Stepwise mutation of a nanobody against a SpoU rRNA methylase family enzyme

The target was a SpoU rRNA methylase family enzyme from Methanococcaceae, and the sequence used may be one domain of it.

Target sequence: MFIALHNTFSSKQLEEFTKTVFGMGIDSVIFTRATGSAAQNGVPIAQKLAIKLNKNLMFLEDIDDAVEILNPERVILVADRGIASEKIDFKSIGKRDLIIFSGNSSGFSKKELEKGNGMHILENNIGAIGEVAIFLYKMNE

Starting nanobody, the first baseline, numbered sequentially along the chain: QVQLVESGGGLVQAGGSLRLSCAASGSTVSDYIMGWYRQAPGKQRELVAAINPEGRTYYADSVKGRFTLSRDNAKNTVYLQMNSLKPEDTAVYYCNVFDDPAYWGQGTQVTVSS

Predicted complex (target, then binder):
Amino acid sequence: MFIALHNTFSSKQLEEFTKTVFGMGIDSVIFTRATGSAAQNGVPIAQKLAIKLNKNLMFLEDIDDAVEILNPERVILVADRGIASEKIDFKSIGKRDLIIFSGNSSGFSKKELEKGNGMHILENNIGAIGEVAIFLYKMNE
Amino acid sequence: QVQLVESGGGLVQAGGSLRLSCAASGSTVSDYIMGWYRQAPGKQRELVAAINPEGRTYYADSVKGRFTLSRDNAKNTVYLQMNSLKPEDTAVYYCNVFDDPAYWGQGTQVTVSS
């Protein structure tokens, strides 16, 4: 499976998402449309961590670029239950699935949701860092 | 276990060309996404190009039209053809396998003089 964070503008969010995913035992993390402070300040910090740990980061312009290079079997967009009524089925997650978390509190646009399958993890939104930690914890059960 | 060995770096004048190679051993890499990254002094590591198992490629905007990434599965090797080189292309170039676990080569220096 591939783990991505989409549309973060927070350096702290980019750094903490990277630390969480690497700390949960995943070697490769994708960021699509990292902008603002995330791009200017967060990317250098995350890259230093990835180099130190011999792990990998991929920074791409948009979700379409990630889909093109990864060629995933499924694209799963983690969204609030009110937007995505389907609950994620952890047992169904395969090696070629791309799991995308939202770095923006507004979530995914309607156009972005059309690029894959929206699914929720929790009843309540706890943000991308908590969601990815829970997702990876459930994947290792 | 995958080992990656880069070669083909060196000193070249602006406008020149170099071909980098990344030879894999220990396992076949034909089913992996292979990438080239670069890091110039004082700068962050950046993705230059990537190629997937189906042969689709991605290029950073700064190298589009000048660099070509290809794969020779019989030799378990990927190549980065770098044409129309500029001084700003000066960096250490690293080959990797983008997967879990990730694998990295040791890097090869490319220096483009003006």
């Amino acid at each position: 499976m591939f783990i991505a964070l989409h549309n973060t503008f927070s350096s702290k969010q980019l750094e903490e998402f990277t630390k969480t995913v690497f700390g949960m035992g995943i070697d490769s993390v994708i960021f699509t449309r990292a902008t603002g402070s995330a791009a200017q300040n967060g990317v250098p910090i995350a890259q230093k961590l990835a180099i130190k740990l011999n792990k990998n980061l991929m920074f791409l312009e948009d979700i379409d670029d990630a889909v093109e290079i990864l060629n995933p079997e499924r694209v799963i967009l983690v969204a609030d239950r009110g937007i995505a009524s389907e609950k994620i089925d952890f047992k169904s997650i395969g090696k070629r699935d791309l799991i995308i978390f939202s770095g923006n509190s507004s979530g995914f646009s309607k156009k972005e949701l059309e690029k894959g399958n929206g699914m929720h993890i929790l009843e309540n939104n706890i943000g991308a860092i908590g969601e990815v930690a829970i997702f990876l914890y459930k994947m290792n059960e | 276990q995958v080992q990656l060995v880069e070669s083909g770096g060196g000193l070249v004048q602006a406008g020149g060309s170099l071909r980098l190679s990344c030879a894999a051993s220990g396992s076949t890499v034909s089913d992996y996404i292979m990438g080239w990254y670069r890091q110039a002094p004082g700068k962050q590591r950046e993705l230059v190009a990537a190629i997937n198992p189906e042969g689709r490629t991605y290029y950073a905007d700064s190298v589009k039209g000048r660099f070509t990434l290809s794969r020779d599965n019989a030799k378990n090797t990927v190549y980065l053809q770098m044409n129309s080189l500029k001084p700003e292309d000066t960096a250490v170039y690293y080959c990797n396998v983008f997967d879990d676990p990730a694998y990295w080569g040791q890097g090869t220096q490319v220096t483009v003089s003006s």

The structures and the judgements of binding reported here were all computed, and no experiment stands behind them.

1. Step 1 carried E54L+Y58L+F98Y, two mutations in CDR2 and one in CDR3. Against the baseline, the combination was predicted to leave the nanobody a poorer binder. In the baseline, the E54 side chain hydrogen-bonded to target N71, Y58 packed against target L60 and I69, and F98 lay against F2, S28, I30, N56, M58 and L70 of the target. L54 still packed against N71 but, being nonpolar, could not replace the hydrogen bond. L58 kept only slight contact with L60 and I69, and Y98 lost F2 while holding the other five residues. Binder I33 gained contact with I69. The three mutations came together, so the predicted loss cannot be assigned to any one of them. The baseline stayed as it was.

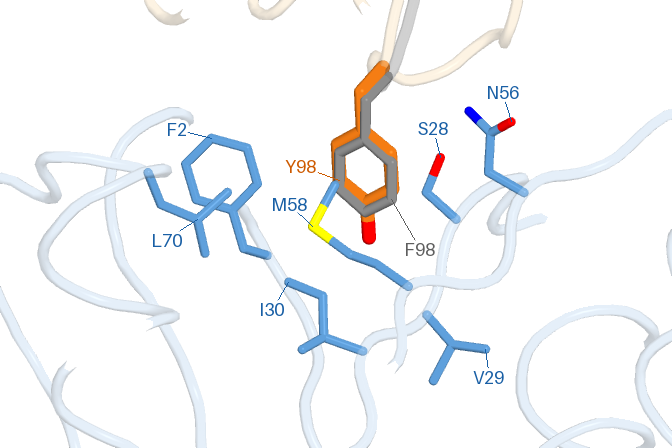
Close-up of F98Y, with the old side chain in gray, the new one in orange and target residues F2, S28, V29, I30, N56, M58 and L70 in blue. Each close-up shows one of several predicted models, with close polar atoms joined by dashes; the description keeps to bonds found in a majority of the models.

2. Step 2 carried T57I+F98L+D99V, one mutation in CDR2 and two in CDR3. On the target: probable impairment, and a large one. T57 had made only slight contact with target E68 and I69, and I57 kept a trace of the E68 contact. F98 had touched six target residues, whereas L98 packed against M58 alone. The backbone hydrogen bond from D99 to target S28 was missing at V99, and the bonds to D27 from the D100 side chain and the A102 backbone also disappeared. I33 gained contact with I69. Leucine is smaller than phenylalanine and not aromatic, which may account for part of the lost coverage, though the shares of the three mutations remained unknown. The baseline was retained.

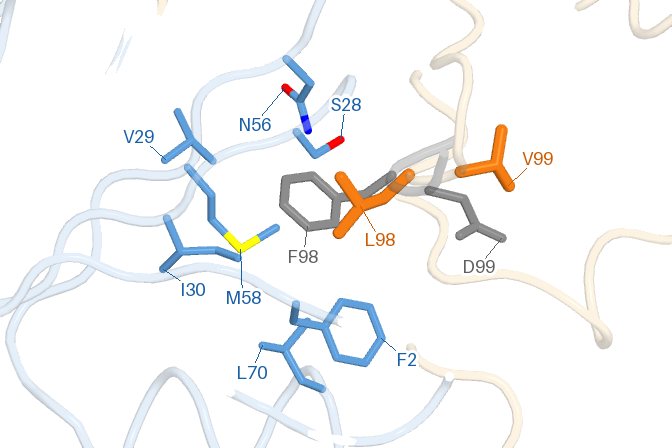
Close-up of F98L and D99V with target residues F2, S28, V29, I30, N56, M58 and L70.

3. Step 3 carried A50G+R56Q+D99R, two mutations in CDR2 and one in CDR3. The combination appeared detrimental to binding, by prediction. A50 had packed against target I69, and G50, with no side chain beyond hydrogen, scarcely met it, a plausible contribution to the loss. Q56 kept the same slight contacts with E68, I69 and N71 that R56 had made. R99 preserved the backbone hydrogen bond to S28, as a bond made by the main chain can survive a change of side chain. Elsewhere, F98 lost L70, A102 lost its backbone hydrogen bond to D27 and W104 lost N54, while I33 gained I69 and D100 packed against D27. The baseline did not change.

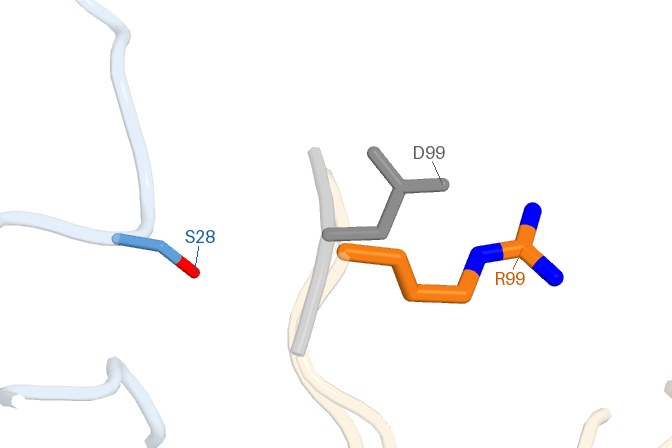
Close-up of D99R with target residue S28.

4. Step 4 carried the single CDR3 mutation F98M. Against the baseline, it was predicted to leave the nanobody a much poorer binder. M98 still packed against target S28, I30, N56 and M58, but the contacts F98 had made with F2 and L70 were gone. Two contacts appeared elsewhere: A102 packed against K55, and the W104 side chain hydrogen-bonded to the K55 backbone. Methionine is nonpolar but flexible and not aromatic, so the result suggests that greasiness alone did not meet the need at this position. With no other mutation present, the predicted loss belonged to F98M. The baseline was kept.

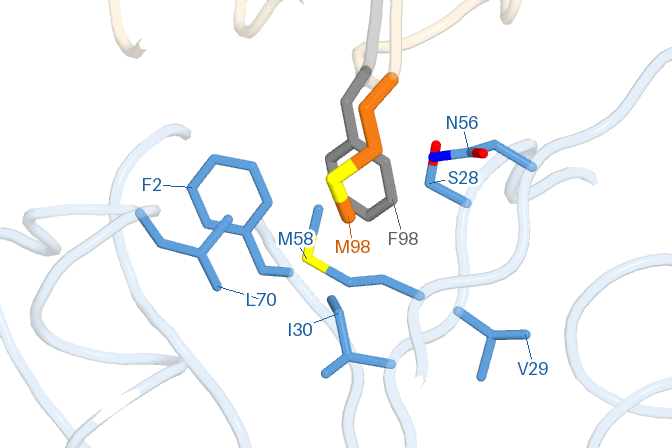
Close-up of F98M with target residues F2, S28, V29, I30, N56, M58 and L70.

5. Step 5 carried F98L+P101D, both in CDR3. On the target: probable impairment, again large. F98 had held its broad set of contacts with F2, S28, I30, N56, M58 and L70, and P101 had only grazed target D27. The model did not place the double mutant reliably, so no new contacts could be read for L98 or D101. Aspartate would bring a negative charge near the like-charged D27, which may have been unfavorable, but the mutations were not separated here. The baseline stood.

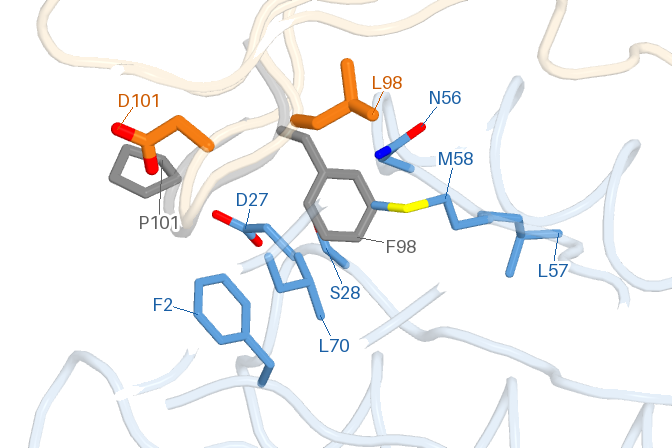
Close-up of F98L and P101D with target residues F2, D27, S28, N56, L57, M58 and L70.

6. Step 6 carried the single CDR3 mutation D100E. It appeared beneficial to binding, by prediction. The D100 side chain had hydrogen-bonded to the backbone of target D27, despite the like charge of D27 nearby. E100 kept that bond, added another to the S28 backbone, and packed against I26 and D27. The like charge remained close. Glutamate carries the same charge on a longer side chain, and the extra reach probably explains the added contacts. D100E was carried forward as the new baseline.

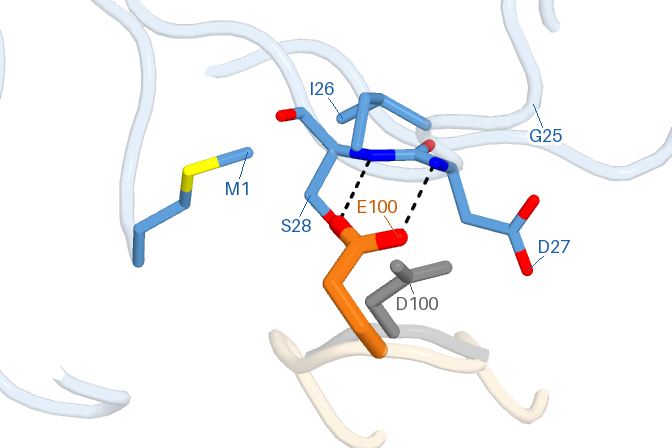
Close-up of D100E with target residues M1, G25, I26, D27 and S28.

7. Step 7 carried the single CDR2 mutation P53G. Against the baseline, it was predicted to leave the nanobody an essentially unchanged binder. P53 had made only slight contact with target R96, and G53 made no lasting contact with the target at all. Little was lost at the interface, presumably because the proline side chain had contributed little there. The mutation was not carried forward.

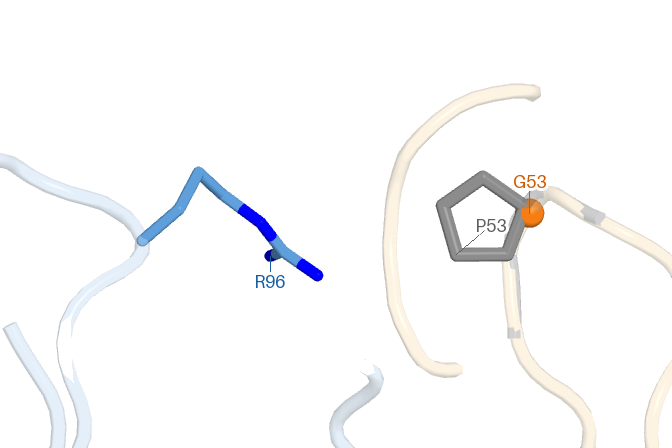
Close-up of P53G with target residue R96.

8. Step 8 carried R56H+P101K, one mutation in CDR2 and one in CDR3. On the target: probable improvement. In the baseline, R56 formed a salt bridge with target E68, which H56 replaced with only slight contact. P101 had scarcely met D27, whereas the K101 side chain hydrogen-bonded to the backbone of G25, a bond that the nonpolar proline side chain could not offer. E100 exchanged its side-chain bond to the D27 backbone for one to the M1 backbone, and its own backbone paired with that of D27. R45 lost a hydrogen bond to the K55 backbone, and N52 lost its packing against I69. The gains around CDR3 may have outweighed the losses, but the two mutations were not tested apart. Both were carried into the new baseline.

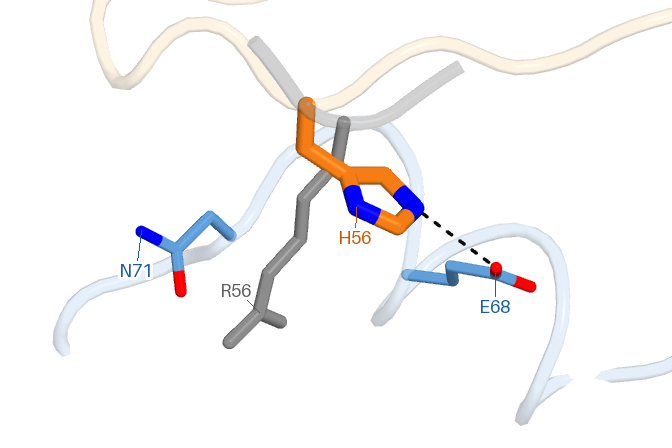
Close-up of R56H with target residues E68 and N71.

9. Step 9 carried H56R+N96S+E100I, one mutation in CDR2 and two in CDR3. The combination appeared beneficial to binding, by prediction. R56 made the same slight contact with target E68 as H56 had, without a salt bridge. N96 had only brushed N56, while S96 hydrogen-bonded to it. I100 lost the side-chain bond E100 had made to the M1 backbone, but kept the packing against I26 and the backbone pairing with D27. Y37 gained packing against N56 and a hydrogen bond to the L57 backbone, and the V97 backbone bonded to N56. F98 lost L70, and K101 lost its bond to G25. A nonpolar side chain at position 100 plausibly suited nonpolar I26, although the gain could not be divided among the three mutations. All three entered the new baseline.

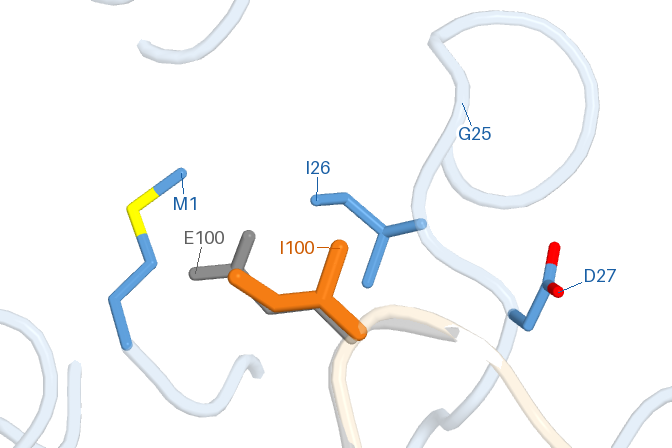
Close-up of E100I with target residues M1, G25, I26 and D27.

10. Step 10 carried E54D+V97W+F98K, one mutation in CDR2 and two in CDR3. Against the baseline, the combination was predicted to leave the nanobody a much poorer binder. E54 now formed a salt bridge with target R96, the V97 backbone hydrogen-bonded to N56, and F98 packed against F2, S28, I30, N56, L57 and M58. None of the three replacements was placed reliably, so their contacts remained unknown. Lysine would set a positive charge among mostly nonpolar neighbors at position 98, a likely but unisolated cause. The baseline remained in place.

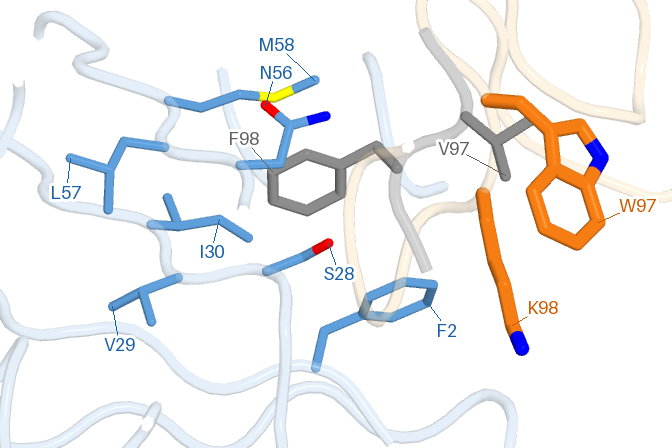
F98K and V97W laid onto the earlier design's pose, with target residues F2, S28, V29, I30, N56, L57 and M58.

11. Step 11 carried E54T+Y58L+V97A, two mutations in CDR2 and one in CDR3. On the target: probable impairment, and a large one. The baseline had the E54 salt bridge with target R96, packing of Y58 against L60, D65 and I69, and the V97 backbone hydrogen bond to N56. The model gave no dependable placement for the mutant, so the fate of each contact could not be followed. Threonine is uncharged and could not have kept the salt bridge, which may have contributed. The three effects were not separated, and the baseline was unchanged.

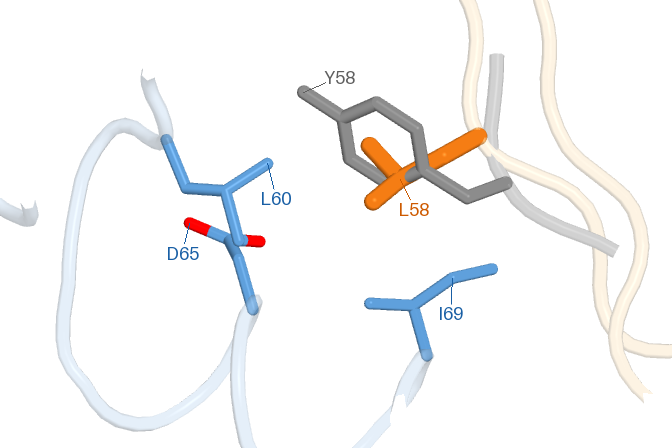
Close-up of Y58L with target residues L60, D65 and I69.

12. Step 12 carried the single CDR2 mutation A50L. It appeared strongly detrimental to binding, by prediction. A50 had packed against target I69, and L50 touched both I69 and M58. Elsewhere, L47 lost its packing against M58, and W104 lost its side-chain hydrogen bond to the K55 backbone. The larger leucine may have crowded its surroundings, though these modest changes do not fully explain so large a loss. The baseline was retained.

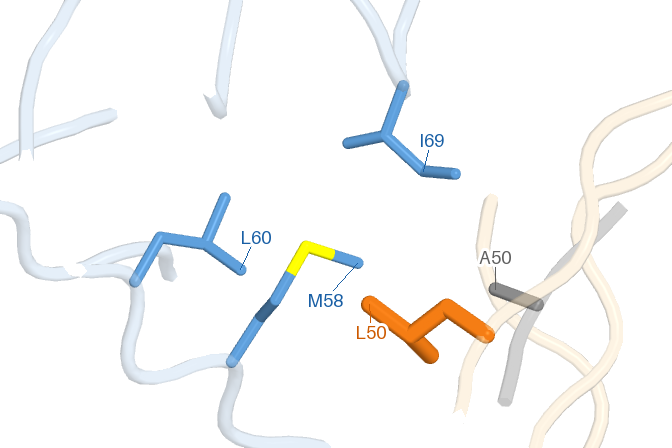
Close-up of A50L with target residues M58, L60 and I69.

13. Step 13 carried R56Y+T57V+I100T, two mutations in CDR2 and one in CDR3. Against the baseline, the combination was predicted to leave the nanobody about as good a binder as before. R56 had made slight contact with target E68, whereas Y56 hydrogen-bonded to E68 and packed against E68 and I69. V57 lost the faint E68 contact of T57. T100 kept the backbone pairing with D27 but no longer packed against I26, as might be expected of a smaller, more polar side chain. Gains at position 56 may have offset losses at position 100, but this was not isolated. The mutations were not carried forward.

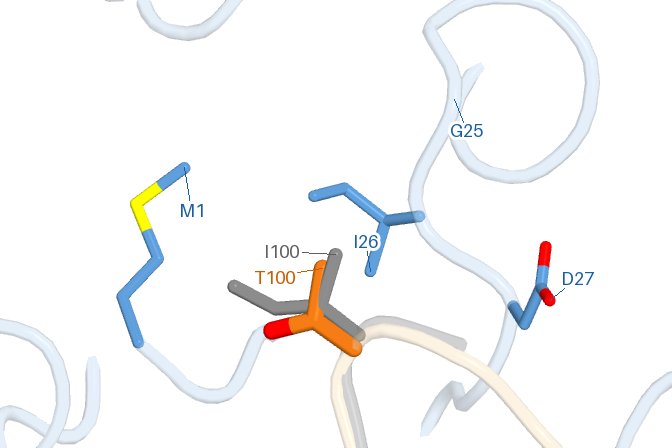
Close-up of I100T with target residues M1, G25, I26 and D27.

14. Step 14 carried I100E+K101Y, both in CDR3. On the target: probable impairment. E100 kept the packing against target I26 and the backbone pairing with D27 that I100 had made, and its side chain added a hydrogen bond to the M1 backbone. Y101 made slight contact with G25 and D27, where K101 had lightly met D27 alone. These contacts do not explain the predicted loss, and the two mutations were not separated. The baseline was kept.

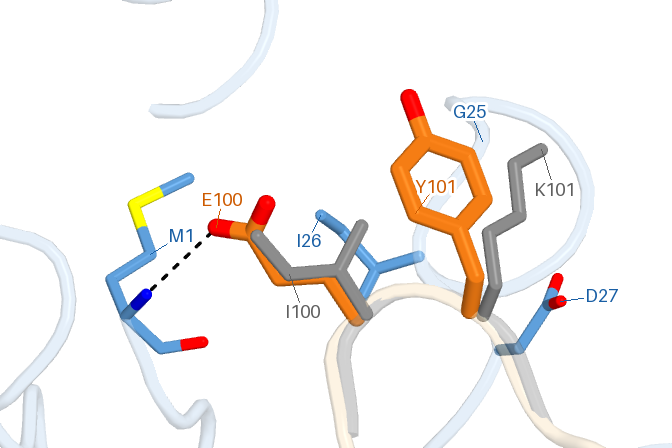
Close-up of I100E and K101Y with target residues M1, G25, I26 and D27.

15. Step 15 carried R56W+F98R+K101A, one mutation in CDR2 and two in CDR3. The combination appeared strongly detrimental to binding, by prediction. R56 and K101 had made only slight contacts, with target E68 and D27 respectively, while F98 had packed against F2, S28, I30, N56, L57 and M58. No replacement was placed reliably. Arginine would put a charge among the mostly nonpolar neighbors of F98, a plausible source of the loss, though the other mutations could not be excluded. The baseline stood.

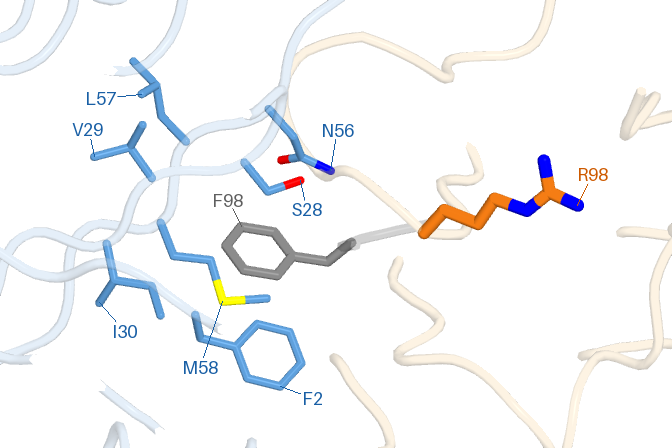
F98R laid onto the earlier design's pose, with target residues F2, S28, V29, I30, N56, L57 and M58.

16. Step 16 carried the single CDR3 mutation F98L. Against the baseline, it was predicted to leave the nanobody a much poorer binder. L98 kept target N56 and M58 but lost F2, S28, I30 and L57. Y37 lost both its hydrogen bond to N56 and its packing there, and I100 lost I26, while W104 gained a hydrogen bond to N56. The smaller, non-aromatic side chain probably could not fill the role of phenylalanine. Here the predicted loss belonged to F98L alone. The baseline was not replaced.

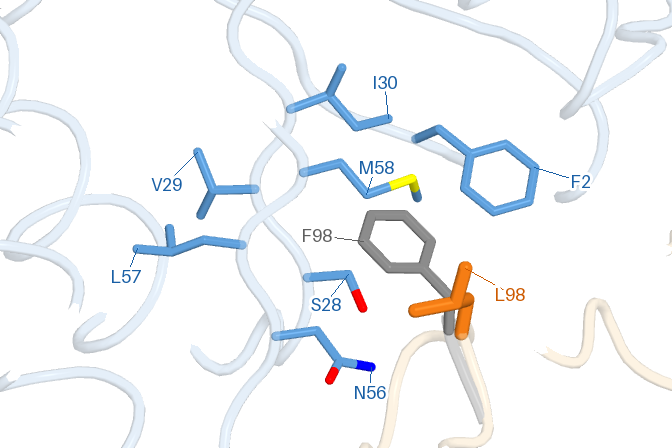
Close-up of F98L with target residues F2, S28, V29, I30, N56, L57 and M58.

The overall best was therefore the design from step 9, which differed from the start by N96S, D100I and P101K. It was predicted to be a far better binder than the starting nanobody, and its modelled interface was confident.

Final nanobody: QVQLVESGGGLVQAGGSLRLSCAASGSTVSDYIMGWYRQAPGKQRELVAAINPEGRTYYADSVKGRFTLSRDNAKNTVYLQMNSLKPEDTAVYYCSVFDIKAYWGQGTQVTVSS

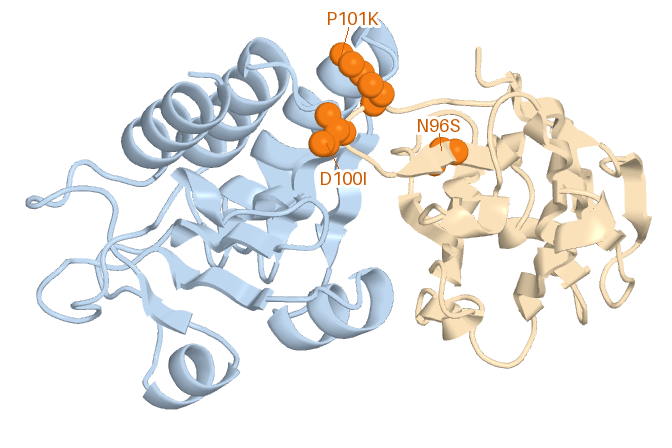
The whole final complex, with the target in pale blue, the nanobody in pale orange and the side chains that differ from the start as orange spheres.

For this target, the predictions most clearly favored phenylalanine at position 98, against F2, S28, I30, N56, L57 and M58. Leucine and methionine each failed there alone, and tyrosine, lysine and arginine appeared only in combinations that lost. Position 50 favored a small side chain: leucine alone was costly, and glycine fared worse in company. At position 100, glutamate surpassed aspartate alone, and isoleucine, facing I26, belonged to the best design, although threonine was tolerated in a combination.

Other lessons were less certain. An acid at position 54 that can pair with R96, and tyrosine at 58 against L60, D65 and I69, seemed worth keeping, since every combination that changed them was predicted to be worse. The same held for V97 and D99, whose backbones bonded to N56 and S28. Serine at 96 and lysine at 101 arrived in improved combinations, but neither was tested alone, and the lysine's bond to G25 did not persist. Positions 53 and 56 looked more permissive. The predictions therefore favor keeping the aromatic anchor and the small residue at 50, and avoiding charge at 98 or added bulk at 50.